The target was the stress-induced morphogen BolA from Pseudomonadota, represented by the sequence: MVITVHELEKIIKQSFPDSDIEINDLVGDSDHYHLKIISKYFLGKTKVEQHKMVYKALEGQSIHALQLETSA

The starting binder was a nanobody (VHH) of 121 residues: QVQLVESGGALVQPGGSLRLSCAASGFTGDIIDDRWYRQAPGKEREWVAGINAILDSTSYEDSVEGRFTISRDDARNTVYLQMNSLKPEDTAVYYCAATEDRGGYYNYTYWGQGTQVTVSS

The two are predicted to dock like this:
Amino acid sequence: MVITVHELEKIIKQSFPDSDIEINDLVGDSDHYHLKIISKYFLGKTKVEQHKMVYKALEGQSIHALQLETSA
Amino acid sequence: QVQLVESGGALVQPGGSLRLSCAASGFTGDIIDDRWYRQAPGKEREWVAGINAILDSTSYEDSVEGRFTISRDDARNTVYLQMNSLKPEDTAVYYCAATEDRGGYYNYTYWGQGTQVTVSS
């Protein structure tokens, strides 16, 4: 199943409704994304923990490549 | 009609404790995120604490970490802010905000009217 930018944005906003996000489809194939997320729920968490929270939110989605950038 | 009603604001001495409540009613969807904000006179509203049901996570602004605790009673549809070791700089109107799940794109955030907390000798 291929996920569009809009669907990816919807999923992220559902888990991180406080967030500011930036999504780029790196090659226009809806399968390789750069995702930048700023959320207050990342405060006090390591980068590994922050990334795990994002991957948990995306559980079950078919994304072959994700460049992930997180900050508080 | 969706409503958030804060209560529990009071005048307390430095070092005192106070528990704020935010009771939610009229929601048709699930509340997925609850947050507390505060606004001191002459300052912008600032985020204080959040509790997120999807992430199963809480988070706090640095100046209140270790002193304030956010919690939620799902049966009562109420979120709390337990404030300990209160300082004069905690003086503000405290607002709750809650986000209803509307399918992600248009999750809608509701705001309460505010409750005044004053920390003074």

The site considered here comprised the target's helical residues Lys10, Ile11, Lys13, Gln14, Ser15, Lys40, Tyr41, Met53 and Lys56, together with its loop residues Phe16, Pro17, Asp18, Leu43, Lys45 and Gln61. Both chains were numbered sequentially, without an antibody numbering scheme. Nothing was measured experimentally; all structures and binding effects were computational predictions. Each variant was built from, and compared with, the best design so far, termed the parent.

Introducing N52G+S59D into the binder decreased its predicted affinity for the target. These CDR2 mutations exchanged an amide for backbone flexibility and a hydroxyl for a negative charge. Neither the starting design nor the variant could be placed reliably on BolA, so the decline could not be traced to any contact.

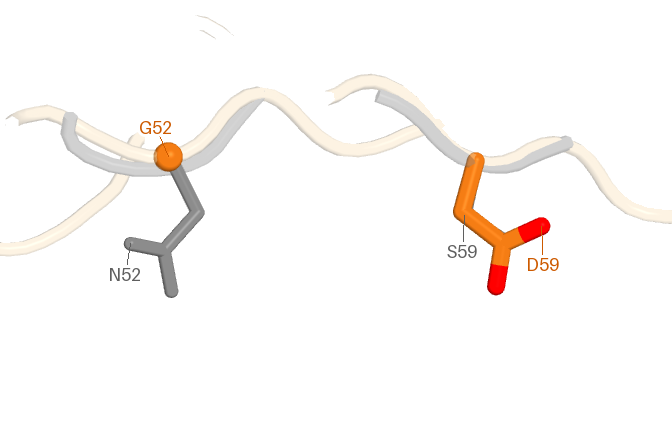
The binder is shown around N52G+S59D, with old side chains gray and new ones orange; target residues, blue in the close-ups, were too distant to be drawn here. Only one of the repeated predictions is pictured each time, with dashes for its possible hydrogen bonds; some don't hold up in repeat predictions, and the text doesn't count them.

With D33N+S57P, modelled binding came out weaker than for the parent. The first mutation neutralized a carboxylate in CDR1 with little change in shape, while the second removed a hydroxyl and restricted the CDR2 backbone. The binding orientation remained uncertain, and the two effects could not be separated.

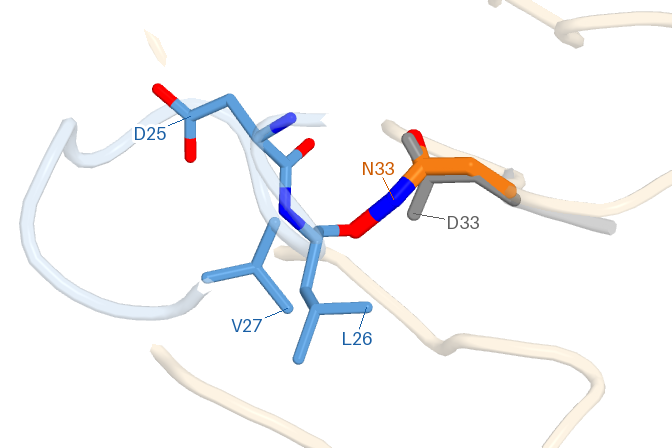
The binder's D33N is shown with target residues Asp25, Leu26 and Val27.

For G50Y, the prediction was that binding deteriorated. This single mutation put a large aromatic ring at a CDR2 position that had carried no side chain. Crowding was a plausible cause, although no dependable model of the complex was available to support it.

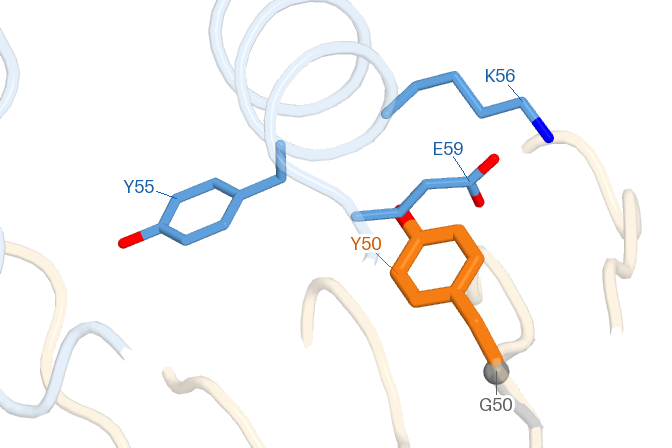
The binder's G50Y is shown with target residues Tyr55, Lys56 and Glu59.

Under G50I+T99F, the computed affinity moved downward. Both mutations added hydrophobic bulk, in CDR2 and CDR3 respectively, without producing a well-defined complex. The result was consistent with limited room at binder position 50, but Phe99 could equally have been responsible.

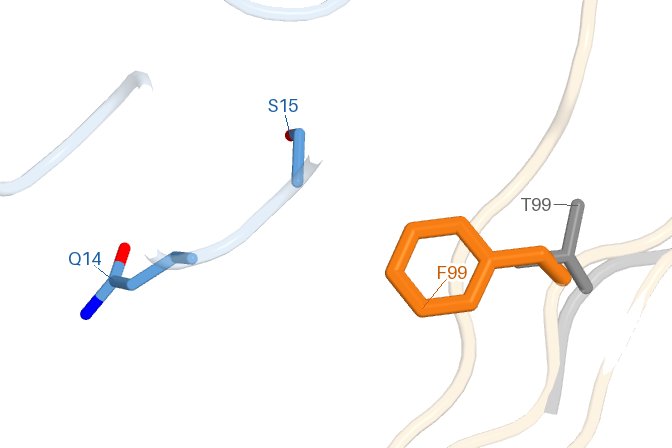
The binder's T99F is shown with target residues Gln14 and Ser15.

The affinity of the N52M+S59E variant was expected to sink below that of the parent. Two short, neutral, polar side chains in CDR2 gave way to a thioether and a carboxylate, and the placement on BolA stayed unresolved. Both variants at this pair of positions had removed the amide at 52 and put an acid at 59, so either feature might have been unfavorable.

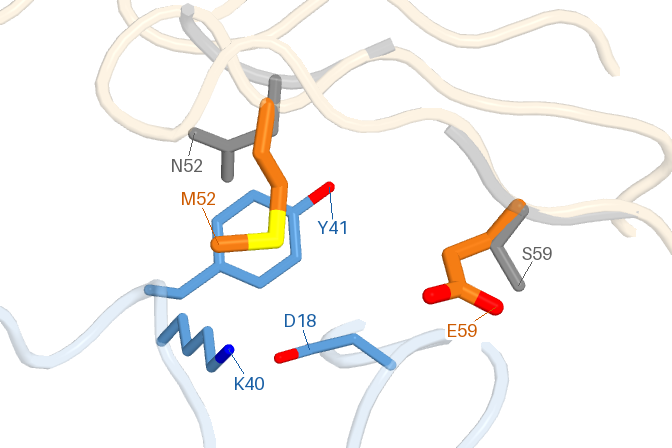
The binder's N52M+S59E is shown with target residues Asp18, Lys40 and Tyr41.

The D33W variant was dropped, as it was predicted to bind the target worse. An indole offers far more nonpolar surface than aspartate, but helps only where it finds a complementary surface, and no credible interface emerged. Together with the earlier variant containing D33N, this tentatively suggested a preference for aspartate at this CDR1 position.

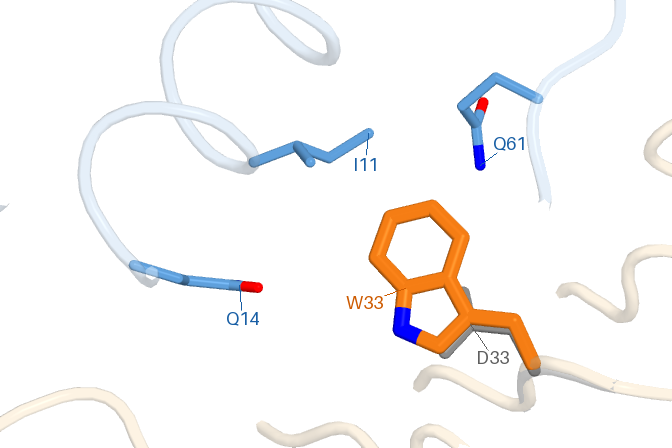
The binder's D33W is shown with target residues Ile11, Gln14 and Gln61.

Introducing L55F+Y106I lowered the predicted affinity. An aliphatic side chain became aromatic in CDR2, and the reverse occurred in CDR3. There were no trustworthy contacts to explain the result, and the starting design remained the parent.

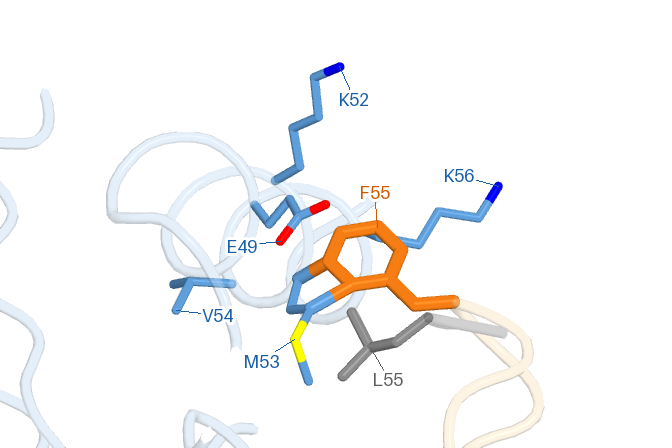
The binder's L55F is shown with target residues Glu49, Lys52, Met53, Val54 and Lys56.

With G103N+G104A, computed binding was weaker than for the parent. Consecutive glycines permit turns that other residues adopt less readily, so replacing both may have restricted CDR3 unfavorably. This was an inference from chemistry alone, because the geometry of the complex was still undetermined.

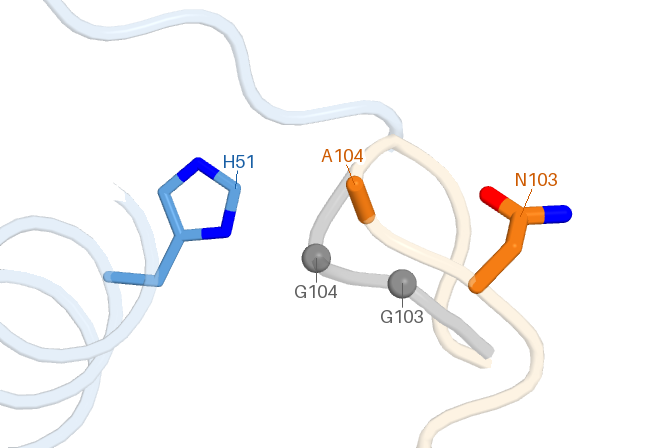
The binder's G103N+G104A is shown with target residue His51.

For R102L, the prediction was that binding improved greatly, and this variant became the parent. The binder now took up an orientation defined well enough for contacts to be read, yet its new Leu102 in CDR3 made no persistent contact with BolA. The benefit was therefore presumably indirect. Removing a positive charge may have eased the approach to a lysine-rich site, or leucine may have favored a more suitable loop conformation.

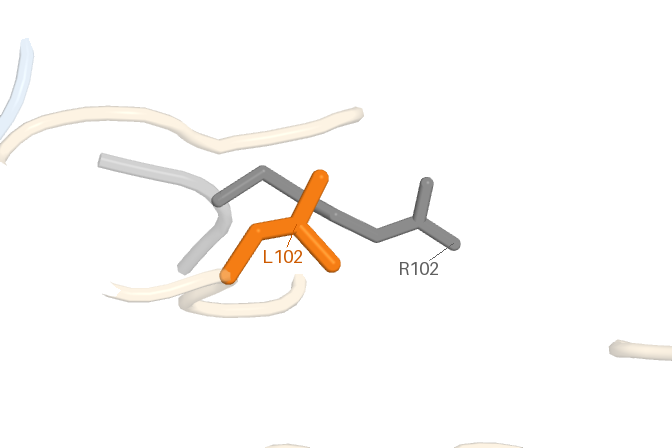
The binder's R102L is shown, with no target residue near enough to be drawn.

Under G50Y+Y105F, the predicted affinity moved sharply downward. In the parent, the binder's Gly50 only grazed the target's Tyr41, while Tyr105 in CDR3 lay against the target's helical Lys10, Ile11 and Gln14. The variant no longer had a reliable orientation. Since G50Y had already been unfavorable alone, crowding near the target's Tyr41 was a reasonable explanation, although loss of the hydroxyl at binder position 105 may also have contributed.

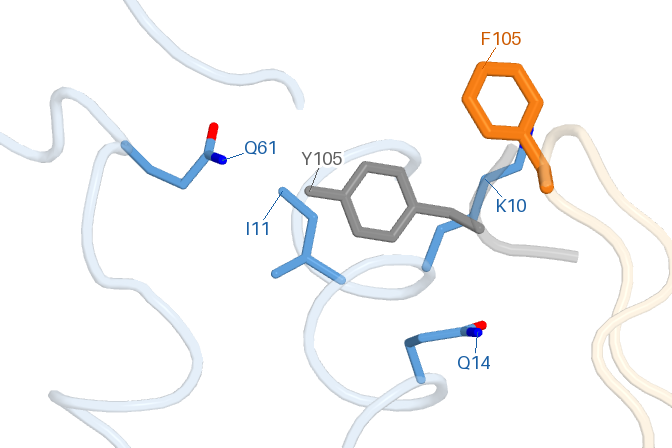
The binder's Y105F is shown with target residues Lys10, Ile11, Gln14 and Gln61.

The affinity of the Y106S+Y108K variant was expected to rise above that of the parent, and both CDR3 mutations were carried forward. The binder's Tyr106 had rested against the target's Lys10 and hydrogen-bonded to it, whereas Ser106 made a backbone hydrogen bond to the target's Gln14. Neither tyrosine nor lysine at binder position 108 engaged BolA consistently. In CDR2, meanwhile, Thr58 gained a backbone hydrogen bond to the target's Lys45. Removing the two rings may thus have let the binder settle differently, but neither mutation could be credited alone.

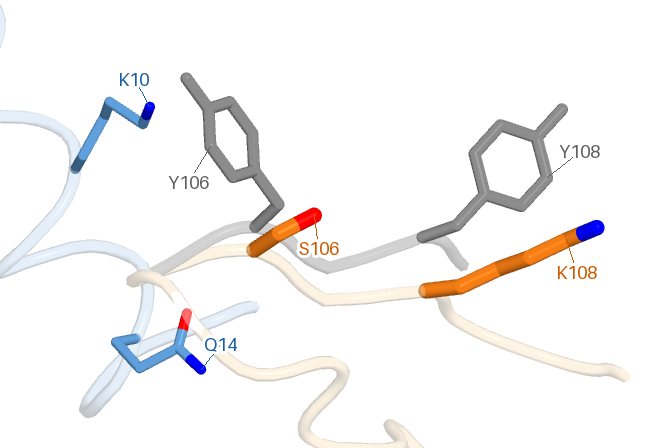
The binder's Y106S+Y108K is shown with target residues Lys10 and Gln14.

The L55F+S57P variant was discarded, being predicted to bind far worse. In the parent's CDR2, Leu55 nestled among the target's Ser15, Phe16, Tyr41 and Met53, and Ser57 hydrogen-bonded to the target's Lys45. Phe55 kept the other contacts but lost the target's Tyr41, reaching its Lys56 and Ala57 instead. The binder's Pro57, which lacks a hydroxyl, touched the target's Met53 and made no bond to Lys45. The new nonpolar contacts apparently did not compensate for those lost. Each mutation had now appeared in two unfavorable pairs, though never alone.

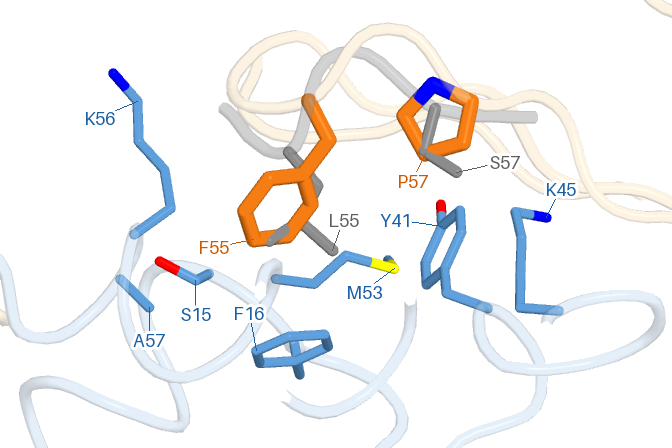
The binder's L55F+S57P is shown with target residues Ser15, Phe16, Tyr41, Lys45, Met53, Lys56 and Ala57.

Introducing I32M left the predicted affinity essentially unchanged, and the parent was retained. Ile32 in CDR1 lay against the target's Gln14 and Pro17, whereas methionine reached only Gln14. The binder's Leu55 also lost its contact with the target's Met53. These losses carried little apparent cost, suggesting that position 32 could accept another hydrophobic side chain of similar size.

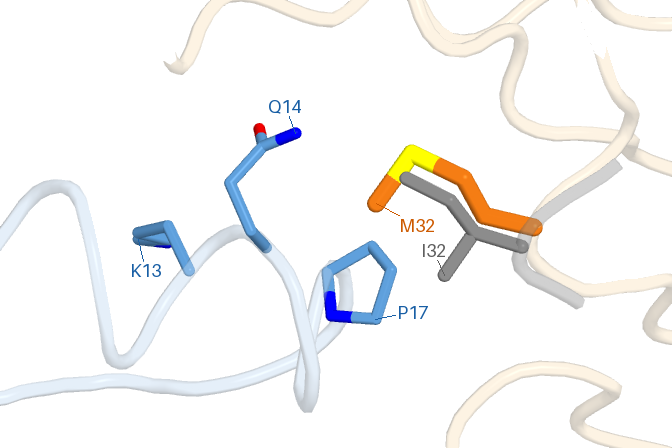
The binder's I32M is shown with target residues Lys13, Gln14 and Pro17.

With I32T+I54D, modelled binding came out far weaker than for the parent. Ile32 in CDR1 had covered the target's Gln14 and Pro17, and Ile54 in CDR2 had leaned on the target's Ser15, but the variant could not be positioned with confidence. Threonine offers less nonpolar surface than isoleucine, and aspartate is costly to withdraw from water. Given the tolerance of methionine at 32, lost hydrophobic packing was a likely cause, although the share of each mutation was unknown.

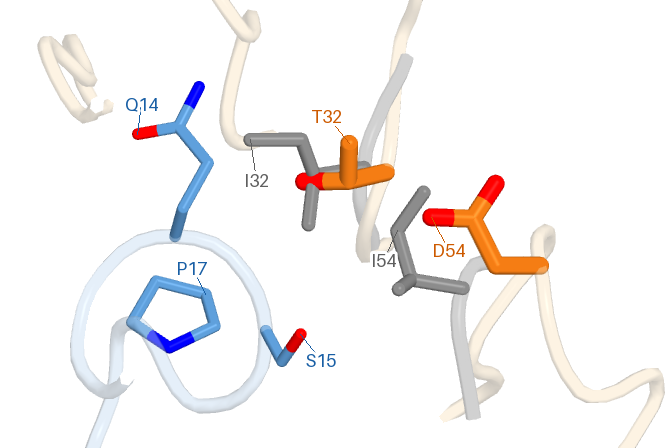
The binder's I32T+I54D is shown with target residues Gln14, Ser15 and Pro17.

For T58L+G104D, the prediction was that binding improved, and the variant became the parent. Leu58 in CDR2 kept the backbone hydrogen bond that threonine had made to the target's Lys45, and Asp104 in CDR3, like the glycine before it, only brushed the target's Lys10. The contacts therefore did not explain the gain. A negative charge near that lysine might have supplied longer-range attraction, but no salt bridge was seen, and leucine could also have been responsible.

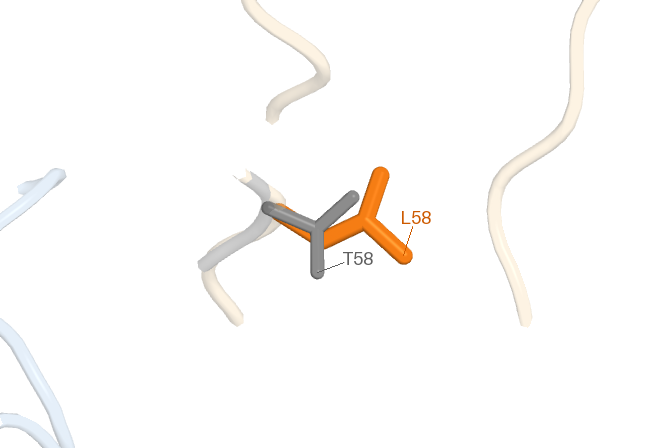
The binder's T58L is shown, with no target residue near enough to be drawn.

Under R35W, the computed affinity fell steeply, and the mutation was not retained. Arg35 in CDR1 had lain against the target's Asp18, placing a positive charge beside a carboxylate. With tryptophan, the complex lost its defined arrangement. The effect belonged to this position alone, and probably reflected lost charge complementarity, poor accommodation of the rigid indole, or both.

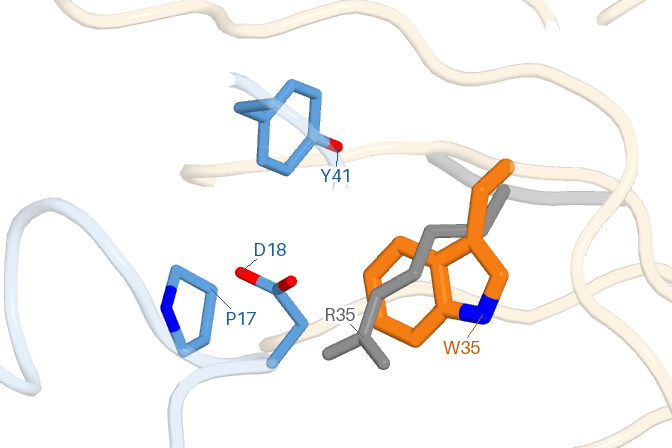
The binder's R35W is shown with target residues Pro17, Asp18 and Tyr41.

The best design overall carried T58L+R102L+G104D+Y106S+Y108K. It was predicted to bind far better than the starting nanobody, through an interface modelled with moderate confidence. Its sequence was: QVQLVESGGALVQPGGSLRLSCAASGFTGDIIDDRWYRQAPGKEREWVAGINAILDSLSYEDSVEGRFTISRDDARNTVYLQMNSLKPEDTAVYYCAATEDLGDYSNKTYWGQGTQVTVSS

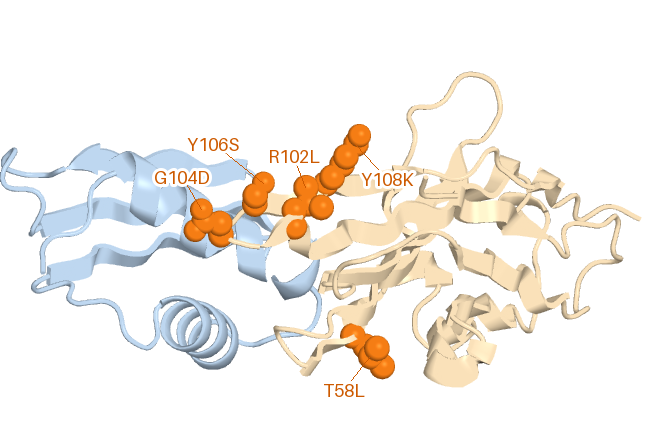
The whole final complex is shown with the target pale blue, the binder pale orange, and side chains that differ from the start as orange spheres.

Taken together, the predictions favored a binder that engaged the target's Lys10 to Asp18 stretch and the region around its Tyr41, largely through residues present from the start. Aliphatic side chains suited binder positions 32, 54 and 55, which between them covered the target's Gln14 to Pro17, Tyr41 and Met53. Polar groups complemented this packing. The binder's Asp33 hydrogen-bonded to the target's Tyr41, its Asn52 and Ser59 to the target backbone at Ser15 and Lys40 respectively, and its Ser57 and residue 58 backbone to the target's Lys45. Arginine was favored at binder position 35, beside the target's Asp18, while framework Trp47 lay against the target's Asp18, Lys40 and Tyr41. In CDR3, Thr99 met the target's Pro17, Tyr105 laid an aromatic ring on the helix, and Asp101, the Ser106 backbone and Asn107 converged on the target's Gln14. The roles of Trp47, Asp101 and Asn107 rested on the model alone, since they were never mutated.

The predictions also favored changes with little direct side-chain contact, above all leucine in place of arginine at binder position 102, followed by the pairs Ser106 with Lys108 and Leu58 with Asp104. They disfavored tyrosine at 50 and tryptophan at 33 or 35. On the weaker evidence of paired mutations, they also argued against polar residues at 32 and 54, phenylalanine at 55, proline at 57, and replacing Asn52 while placing an acid at 59.